# Designing an antibody against adenosylcobinamide kinase

The target is adenosylcobinamide kinase from Bacillaceae, an enzyme of vitamin B12 biosynthesis.

Target sequence, possibly one domain of the protein: MHFVTGGAFNGKSNWVKDFYQLEDTPHLWISAYRGAELPAGIVEWEKKDVVVLEGMELWLKSMAGTSLDVREQWQTFLQAWKSWERGAEGRMLILIGSDITKGIVPIDAEERKWRDAAGWAFQDTAAAADQVDLVWYGIRQKLK

The binder is an antibody Fv, with each chain numbered sequentially.

Starting heavy and light sequences: VH: EVQLEQSGAELMKPGASVKISCKATGYRVRHQEIEWIKQRPGHSLEWIGEIHMRTGSTYYNEKVKGKVTFTADASSNTAYMQLSSLTSEDSAVYYCARRLRAIRYWGQGTTLTVSS VL: DIELTQSPATLSVTPGDSVSLSCRASQSVLDDLHWYQQKSHESPRLLIKYASESYSGIPSRFSGSGSGTDFTLSINSVETEDFGVYFCQQDGSLPYTFGGGTKLDIK

The two are predicted to dock like this:
Amino acid sequence: MHFVTGGAFNGKSNWVKDFYQLEDTPHLWISAYRGAELPAGIVEWEKKDVVVLEGMELWLKSMAGTSLDVREQWQTFLQAWKSWERGAEGRMLILIGSDITKGIVPIDAEERKWRDAAGWAFQDTAAAADQVDLVWYGIRQKLK
Amino acid sequence: EVQLEQSGAELMKPGASVKISCKATGYRVRHQEIEWIKQRPGHSLEWIGEIHMRTGSTYYNEKVKGKVTFTADASSNTAYMQLSSLTSEDSAVYYCARRLRAIRYWGQGTTLTVSS
Amino acid sequence: DIELTQSPATLSVTPGDSVSLSCRASQSVLDDLHWYQQKSHESPRLLIKYASESYSGIPSRFSGSGSGTDFTLSINSVETEDFGVYFCQQDGSLPYTFGGGTKLDIK
């Protein structure tokens, strides 16, 4: 699993496309920014070797609004995604998330819950990933 | 299947420079980070760093900073490692390798001998 | 840097014996620990990935266990082709590191 993070609009998606040559590679691209929900099941992924999940912070926002145990739910998704990836040698999962934990702590309790959930999920994702990159204006910094 | 073919053994004098090549075949380049690993006689394996074949992005182990330079030619699927200012401590077998969640594919190794 | 300490350094066994090789990390690497076999004059070969997952084509007598800091490679009923050096390796943290190796000698 490759976790790609950084600030919003820092060129993460374009960097991933170039890094993996995705225009020349069969892949599945699922984006929360385009209104996609988290995939209903992993079976659909078995038709592609490369899967990109974009907009991790937005899925976490949705979960924080409807669930009391966002961190445990996210950890369950991470395990399912890792199990899918490890089920075949050619599989690659790329997870893209914008870091929303920088800046002023929100006054709104719902926004604070989202910020805290994102912080825990990013920490858990970085620990679970085989590779972690921070992207800033299209420039990579390898963290793992 | 992925195959990694390395250049042949090198016999070098102290203070010289050497360039070892690693050509990747039988695989798409979309996941082409090439790892470099050193093994001195009687020592364990030491990770030197990696290069991305398409972008030329590099990461070096701090222990080799200033000793080693990675380059790549994406058109020929060939990575290069240059060692400079050779000493007897640089005498080792050098492997290129392909890491895909573990180091799955290894080159045959290139023996470097540095002697006066 | 994460230090991987392998023990024993050398292990002499009779074919048919079962053995366990230890790898201990100086801090947790979760399950980002892999095992390699290196025979004389050969490149290393991946045996076990992620502490316990057998690599494709590896004999079933090889198995791995552990997580965090303590890991074990087990060989049930050692065969004569199993002699060589066994390395653990972590890629959970930069820089990636290897253990010192365990040499398996066949009596």
């Amino acid at each position: 699993m490759h976790f790609v993070t950084g600030g919003a609009f820092n060129g993460k998606s374009n960097w991933v496309k170039d890094f993996y040559q995705l225009e020349d590679t069969p892949h599945l691209w699922i984006s929360a920014y385009r209104g996609a929900e988290l995939p209903a099941g992993i079976v659909e992924w078995e038709k592609k070797d490369v899967v990109v999940l974009e907009g991790m912070e937005l899925w976490l926002k949705s979960m924080a609004g409807t669930s009391l145990d966002v961190r445990e739910q996210w950890q369950t998704f991470l395990q399912a995604w890792k199990s899918w990836e490890r089920g075949a040698e050619g599989r690659m999962l790329i997870l893209i998330g914008s870091d929303i934990t920088k800046g002023i702590v929100p006054i709104d309790a719902e926004e604070r819950k989202w910020r805290d959930a994102a912080g825990w999920a990013f920490q858990d994702t970085a620990a679970a990933a085989d590779q972690v990159d921070l992207v800033w204006y299209g420039i990579r910094q390898k963290l793992k | 299947e992925v195959q990694l073919e390395q250049s042949g053994a090198e016999l070098m004098k102290p203070g010289a420079s050497v360039k070892i090549s690693c050509k990747a075949t039988g695989y798409r380049v979309r996941h082409q980070e090439i790892e470099w690993i050193k093994q001195r006689p009687g020592h364990s394996l030491e990770w030197i760093g990696e290069i991305h074949m398409r972008t030329g992005s590099t990461y070096y182990n701090e222990k080799v900073k200033g000793k080693v330079t990675f380059t790549a030619d994406a058109s020929s699927n060939t990575a290069y490692m240059q060692l400079s200012s050779l000493t007897s401590e640089d005498s080792a077998v050098y492997y290129c390798a392909r890491r895909l969640r573990a180091i799955r594919y290894w080159g045959q190794g290139t023996t470097l001998t540095v002697s006066s | 840097d994460i230090e991987l300490t392998q023990s024993p350094a050398t292990l002499s066994v009779t074919p048919g014996d079962s053995v366990s090789l230890s790898c201990r990390a100086s801090q947790s690497v979760l399950d980002d620990l892999h095992w390699y076999q290196q025979k004389s004059h050969e490149s290393p070969r991946l045996l076990i990935k992620y502490a316990s997952e057998s690599y494709s084509g590896i004999p079933s007598r090889f198995s791995g266990s552990g997580s965090g800091t303590d890991f074990t490679l087990s060989i049930n009923s050692v065969e004569t082709e199993d002699f060589g050096v066994y390395f653990c390796q972590q890629d959970g943290s930069l820089p990636y590191t290897f253990g010192g190796g365990t040499k398996l000698d066949i009596k």

The target's site spans helical patches around Phe19 and Arg86, loops carrying Glu89 and Asp130, and a basic strand from Arg140 to Lys144. Every structure and binding outcome here is computed; nothing has been measured. Each candidate is compared with the parent, the best design so far.

## Candidate 1

Q: Do heavy Thr55 to Tyr, Ser57 to Asp and Arg101 to Lys hurt binding?

A: Yes, predicted binding falls, so the parent stays. In CDR-H2, Tyr55 reaches target Trp15, and Asp57 turns a hydrogen bond with target Arg140 into a salt bridge. In CDR-H3, however, Lys101 pairs with target Asp130, abandoning arginine's hydrogen bonds to the target backbone at Ala88, Glu89 and Arg91. That loss may outweigh the gains.

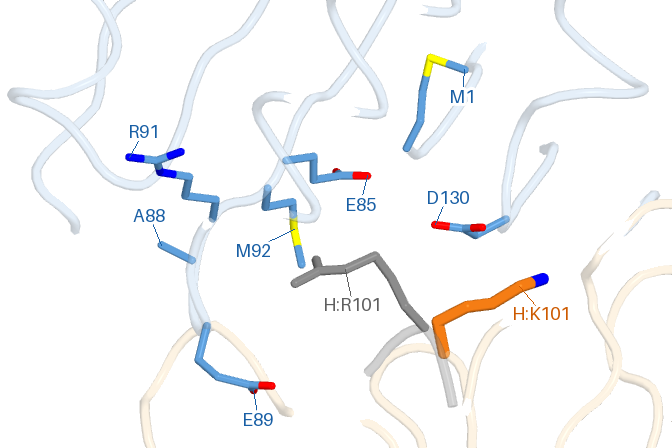
Heavy Arg101 to Lys near target Glu89, Arg91 and Asp130, with the old side chain gray, the new orange and target residues blue. These views use one predicted model apiece and draw its polar contacts as dashes; the text follows the consensus of the predictions, so the two can differ.

## Candidate 2

Q: How do heavy Arg30 to Pro, His31 to Asn and Arg101 to Lys affect recognition?

A: Predicted recognition improves, making this the parent. In CDR-H1, position 30 leaves target Thr25 to nestle against Tyr20, Val50 and Met92, a hydrophobic patch suited to proline's ring. Asn31 gives up histidine's packing there. This time Lys101 keeps the backbone hydrogen bonds and adds one to target Glu85, so its placement seems to depend on the accompanying substitutions.

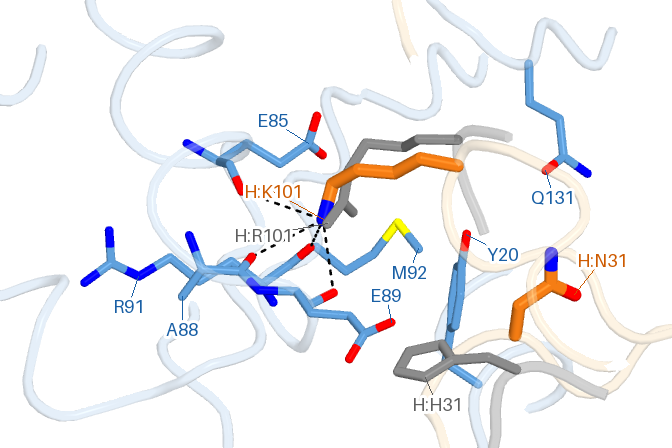
Heavy Arg101 to Lys and His31 to Asn, with target Tyr20, Glu85, Glu89 and Met92.

## Candidate 3

Q: What is your best estimate for light Asp91 to Glu with Leu94 to Gln?

A: Binding weakens sharply, by this estimate, and the parent stays. In CDR-L3, Asp91 makes little contact, while Leu94 lies against target Lys142, Leu143 and Lys144. The candidate cannot be placed reliably, so lost hydrophobic packing is only a plausible cause.

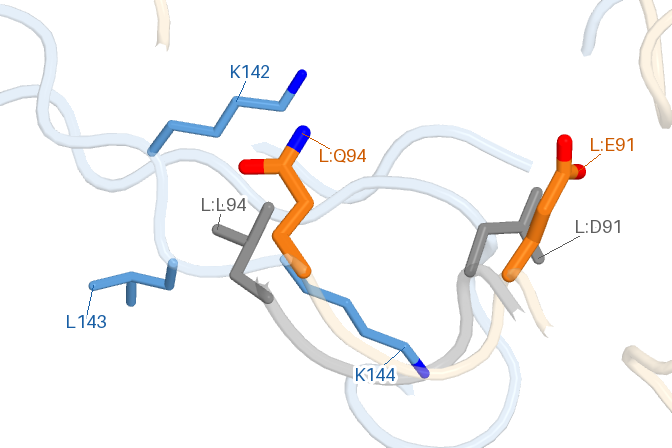
Light Leu94 to Gln and Asp91 to Glu, with target Lys142, Leu143 and Lys144.

## Candidate 4

Q: Can I order heavy Pro30 to Gly with light Glu53 to Tyr without losing binding?

A: No, binding is expected to drop; keep the parent. Lacking a side chain, Gly30 only grazes the hydrophobic patch. Tyr53, in CDR-L2, rests on target Arg86 but cannot replace glutamate's salt bridge. Either loss could matter.

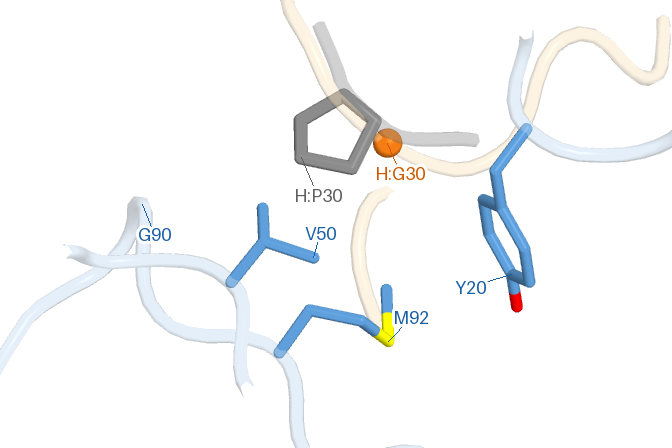
Heavy Pro30 to Gly, with target Tyr20, Val50 and Met92.

## Candidate 5

Q: Do heavy Arg54 to His and light Asp91 to Ser hurt binding?

A: No, the pair is predicted to help and joins the parent. In CDR-H2, His54 trades a salt bridge with target Asp18 for hydrogen bonds and packing with both Asp18 and Gln21. Ser91 remains peripheral but removes a negative charge near target Asp130. Either may help, although heavy Lys101 loses some backbone bonds.

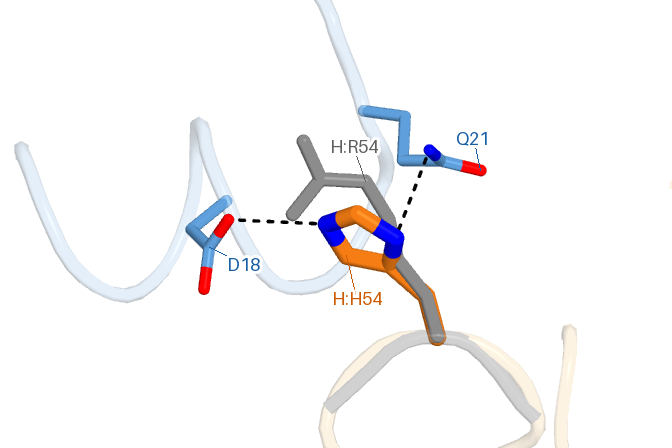
Heavy Arg54 to His, with target Asp18 and Gln21.

## Candidate 6

Q: Could you help me understand heavy His54 to Ile with light Leu94 to Asp?

A: Modelled recognition suffers badly, so the parent stays. Ile54 touches target Gln21, but its side chain cannot form histidine's hydrogen bonds. Asp94 loses leucine's packing on target Lys142 and Lys144, suggesting that opposite charge alone is a poor replacement.

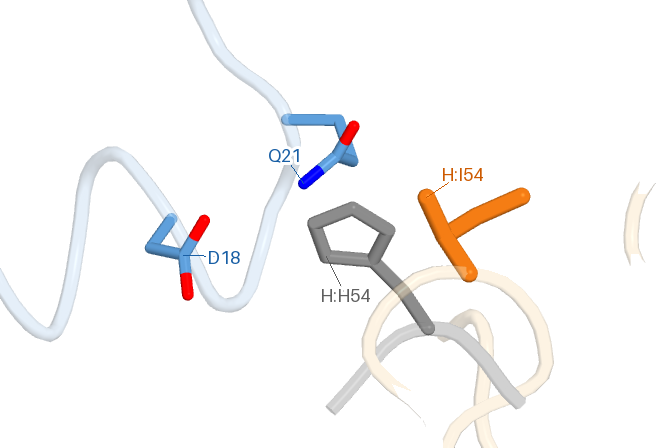
Heavy His54 to Ile, with target Asp18 and Gln21.

## Candidate 7

Q: Do heavy Leu100 to Asn and Arg104 to Trp strengthen, weaken or preserve binding?

A: They are predicted to strengthen it, giving a new parent. In CDR-H3, Asn100 replaces packing on target Glu89 with a hydrogen bond to its backbone. Trp104 surrenders the salt bridge to that residue and finds no lasting contact. Heavy Asn31 and His54 gain hydrogen bonds to target Gln131 and the Asp18 backbone, so the benefit may be partly indirect.

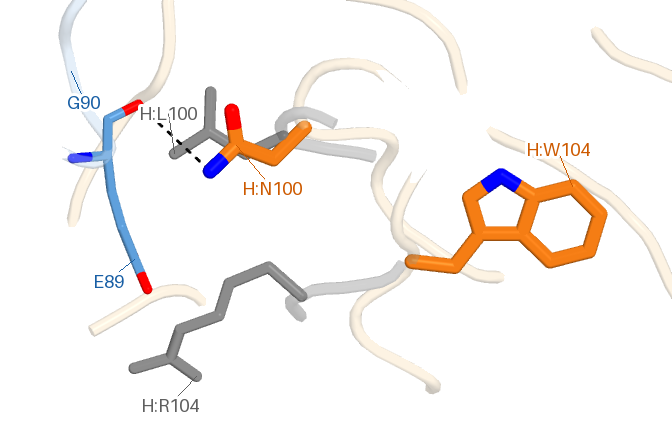
Heavy Leu100 to Asn and Arg104 to Trp, with target Glu89 and Gly90.

## Candidate 8

Q: Can I safely order heavy Pro30 to Ala with Tyr105 to Phe?

A: Yes, predicted binding holds steady, though a tie leaves the parent in place. Ala30 loses target Val50 and Gly90 but keeps Tyr20 and Met92, which may be enough. Phe105, in CDR-H3, lacks the hydroxyl that bonds to target Glu89, apparently at little cost.

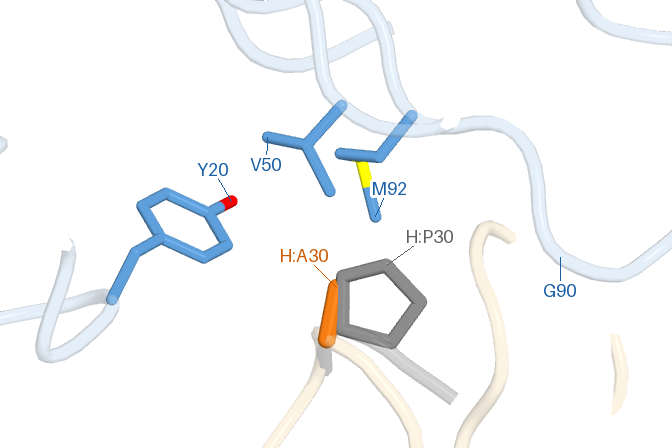
Heavy Pro30 to Ala, with target Tyr20, Val50, Gly90 and Met92.

## Candidate 9

Q: Do heavy Glu50 to Trp, heavy His54 to Tyr and light Tyr96 to Leu hurt binding?

A: Yes, predicted binding falls steeply; the parent stays. Trp50, in CDR-H2, replaces salt bridges to target Arg140 and Lys142 with packing alone. Leu96, in CDR-L3, drops a hydrogen bond to the same lysine. Tyr54 loses histidine's bonds to target Asp18 and Gln21. Heavy Glu33 picks up both salt bridges, seemingly without making up the difference.

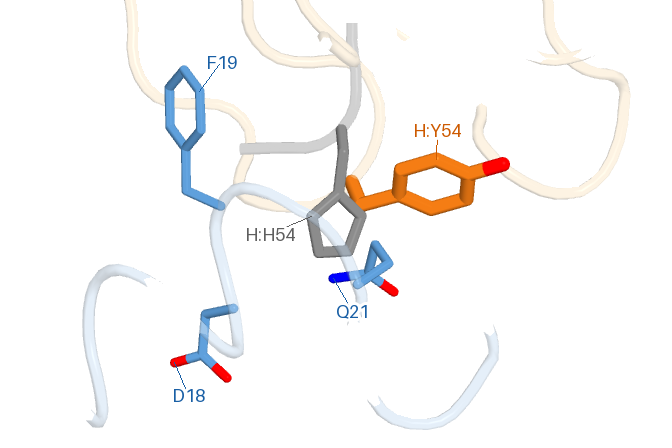
Heavy His54 to Tyr, with target Asp18, Phe19 and Gln21.

## Candidate 10

Q: What happens to recognition with heavy Arg99 to Lys and light Asp32 to Tyr?

A: Predicted recognition looks essentially the same, and the parent stays. Lys99, in CDR-H3, loses packing on target Gln131. Tyr32, in CDR-L1, gives up a salt bridge to target Lys144 but removes a like charge beside Asp130 and bonds to the target backbone at Ala128 and Ala129. These effects may cancel.

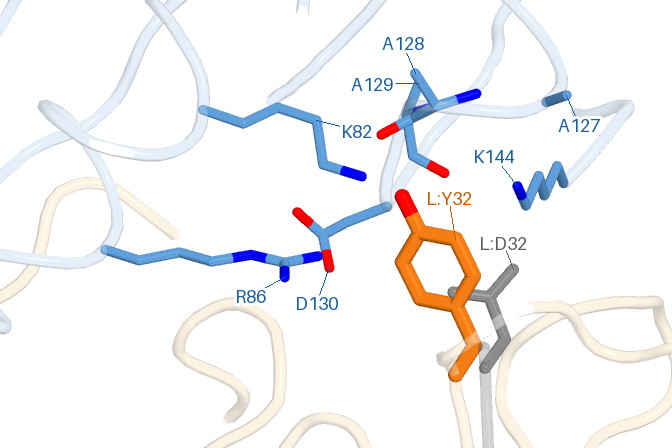
Light Asp32 to Tyr, with target Ala128, Ala129, Asp130 and Lys144.

## Candidate 11

Q: What would you estimate for heavy Ala102 to Glu, light Glu53 to Arg and light Tyr55 to Phe?

A: Binding weakens, by this estimate, so the parent stays. Glu102, in CDR-H3, brings negative charge against target Asp130, while Arg53 swaps a salt bridge with target Arg86 for contact between like charges. Phe55, in CDR-L2, loses a hydrogen bond to target Glu89. Repulsion is a likely contributor.

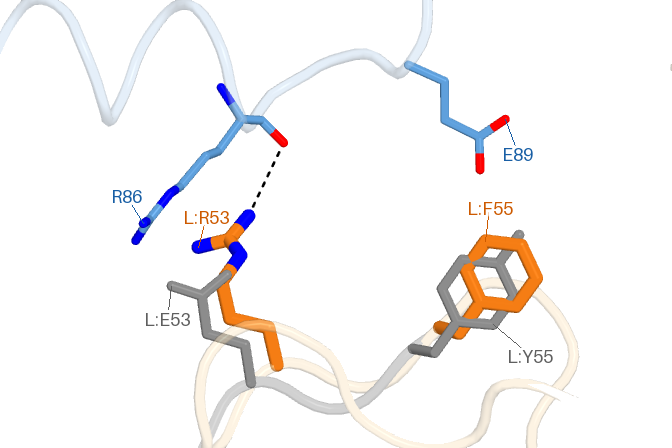
Light Glu53 to Arg and Tyr55 to Phe, with target Arg86 and Glu89.

## Candidate 12

Q: Can I order heavy Ser57 to Thr with light Leu94 to Gly without worry?

A: No, predicted binding drops; keep the parent. Thr57 retains a hydroxyl yet loses the hydrogen bond to target Arg140. Gly94 has no side chain to lay along the basic strand. Heavy His54 also loses hold of target Asp18, so the cost may be shared.

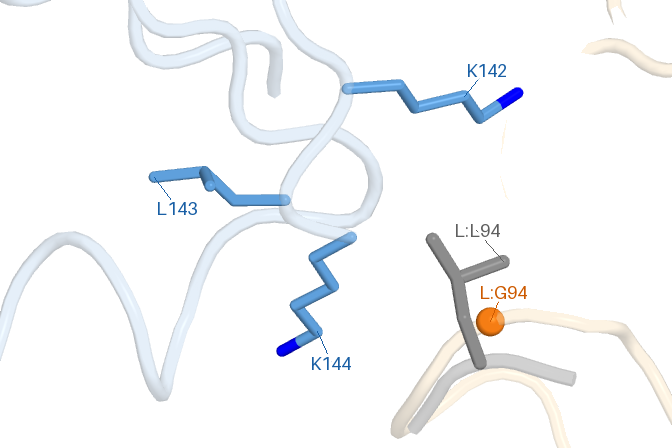
Light Leu94 to Gly, with target Lys142, Leu143 and Lys144.

## Candidate 13

Q: Do heavy Val29 to Ile, light Tyr55 to Met and light Gly92 to Ser hurt binding?

A: No, predicted binding is essentially unchanged, and the parent stays. Positions 29 and 92 contribute little contact before or after. Met55 loses tyrosine's hydrogen bond to target Glu89, suggesting that this bond is dispensable.

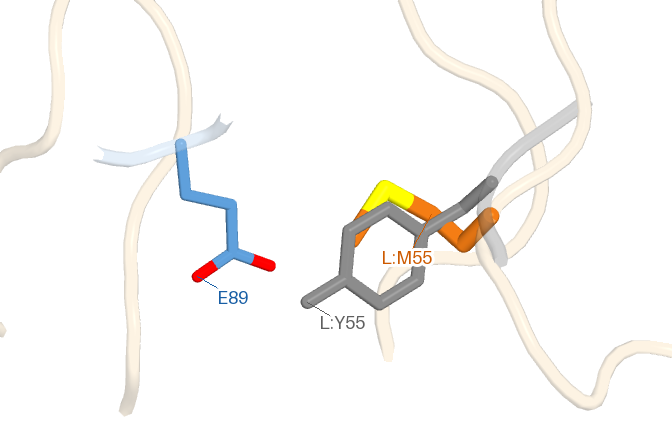
Light Tyr55 to Met, with target Glu89.

## Candidate 14

Q: How do heavy Gln32 to Asn and light Ser91 to Lys affect recognition?

A: Modelled recognition is much the same; the parent stays. The shorter Asn32, in CDR-H1, loses a hydrogen bond to target Gln21, while Lys91, like serine, only brushes target Lys144. A regained salt bridge between heavy Glu33 and target Arg140 may compensate.

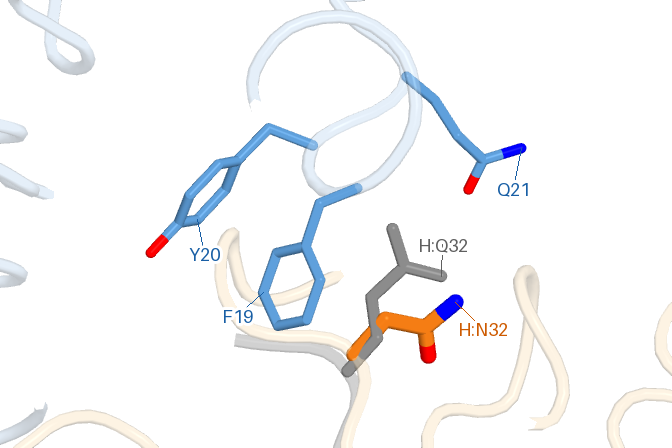
Heavy Gln32 to Asn, with target Phe19, Tyr20 and Gln21.

## Candidate 15

Q: Do light Asp32 to Ser and Ser91 to Tyr strengthen, weaken or preserve binding?

A: They are predicted to preserve it, and the parent stays. Ser32 removes both the attraction to target Lys144 and the repulsion from Asp130, perhaps an even trade. Tyr91 scarcely reaches either residue.

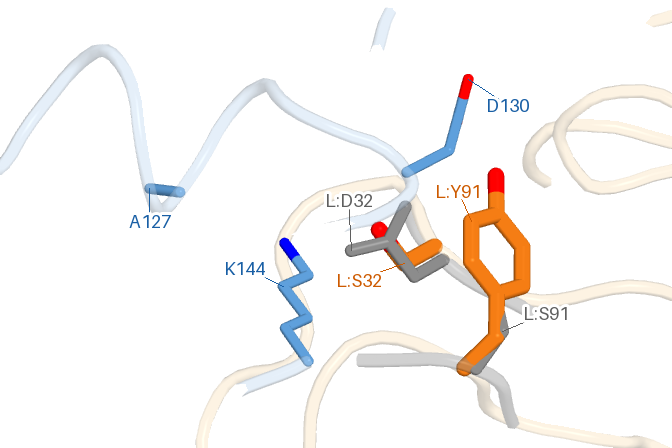
Light Asp32 to Ser and Ser91 to Tyr, with target Asp130 and Lys144.

## Candidate 16

Q: Can I order heavy Val29 to Phe with light Leu30 to Asp without losing binding?

A: Yes, binding is expected to hold, though the parent stays. The larger Phe29, in CDR-H1, gains packing on target Glu89, while Asp30, in CDR-L1, largely loses leucine's contact with target Ala127. These contacts may be minor or offset each other.

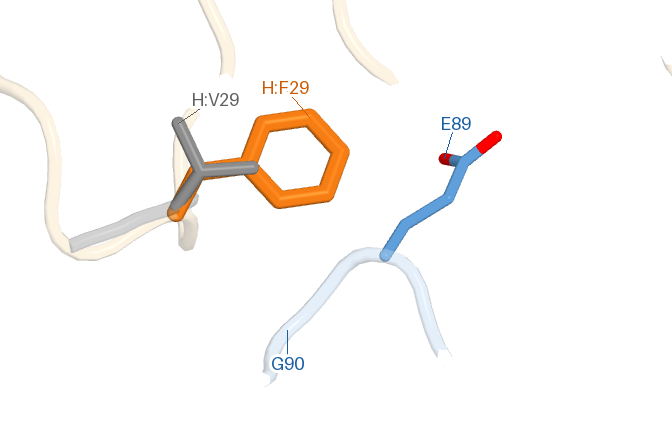
Heavy Val29 to Phe, with target Glu89 and Gly90.

## Candidate 17

Q: Do heavy His52 to Met and Arg99 to Asn hurt binding?

A: Yes, predicted binding drops sharply, and the parent stays. Met52, in CDR-H2, still lies against target Phe19 but loses histidine's hydrogen bond to its backbone. Asn99 leaves target Gln131, and heavy His54 loses contacts with target Asp18. Lys99 also loses Gln131 in a candidate that ties, which casts suspicion on position 52 without proving it.

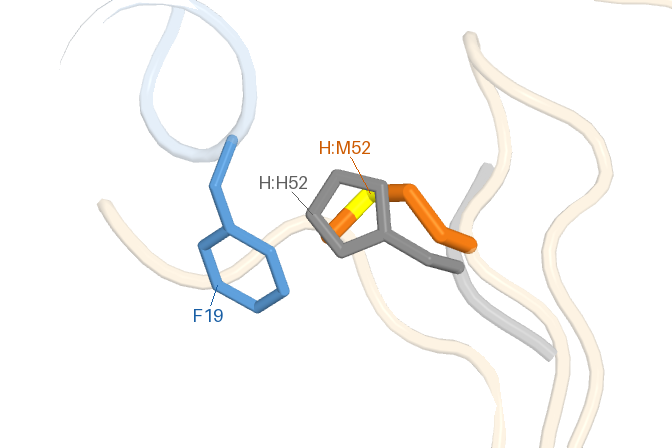
Heavy His52 to Met, with target Phe19.

## What this target wants

Candidate 7 is the best design overall, predicted to bind far better than the start, with a confidently modelled interface. It carries heavy Pro30, Asn31, His54, Asn100, Lys101 and Trp104, plus light Ser91.

Final sequences: VH: EVQLEQSGAELMKPGASVKISCKATGYRVPNQEIEWIKQRPGHSLEWIGEIHMHTGSTYYNEKVKGKVTFTADASSNTAYMQLSSLTSEDSAVYYCARRNKAIWYWGQGTTLTVSS VL: DIELTQSPATLSVTPGDSVSLSCRASQSVLDDLHWYQQKSHESPRLLIKYASESYSGIPSRFSGSGSGTDFTLSINSVETEDFGVYFCQQSGSLPYTFGGGTKLDIK

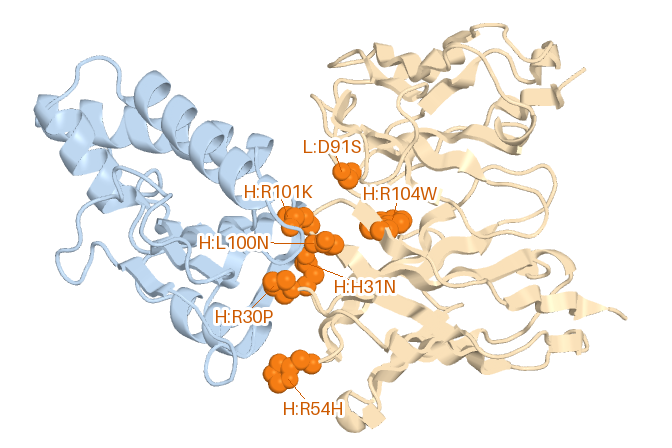
The final complex, with the target pale blue, the binder pale orange and side chains that differ from the start as orange spheres.

Because substitutions come in groups, each position's role is an inference. The predictions favor a compact nonpolar residue at heavy 30 against target Tyr20 and Met92, and hydrogen-bonding histidines at heavy 52 and 54 facing target Asp18, Phe19 and Gln21. They favor heavy Asn100 and Lys101 bonding to the target backbone around Glu89.

Along the target's basic strand, they favor acidic heavy Glu50, hydroxyls from heavy Ser57 and light Tyr96, and hydrophobic packing from light Leu94. Target Arg86 appears to want an acid at light 53. Heavy 29 and light 32 and 91 look more permissive.

The predictions argue against glycine at heavy 30, glycine or polar residues at light 94, replacing the histidines' hydrogen bonds with packing alone, and introducing like charges against target Arg86 or Asp130.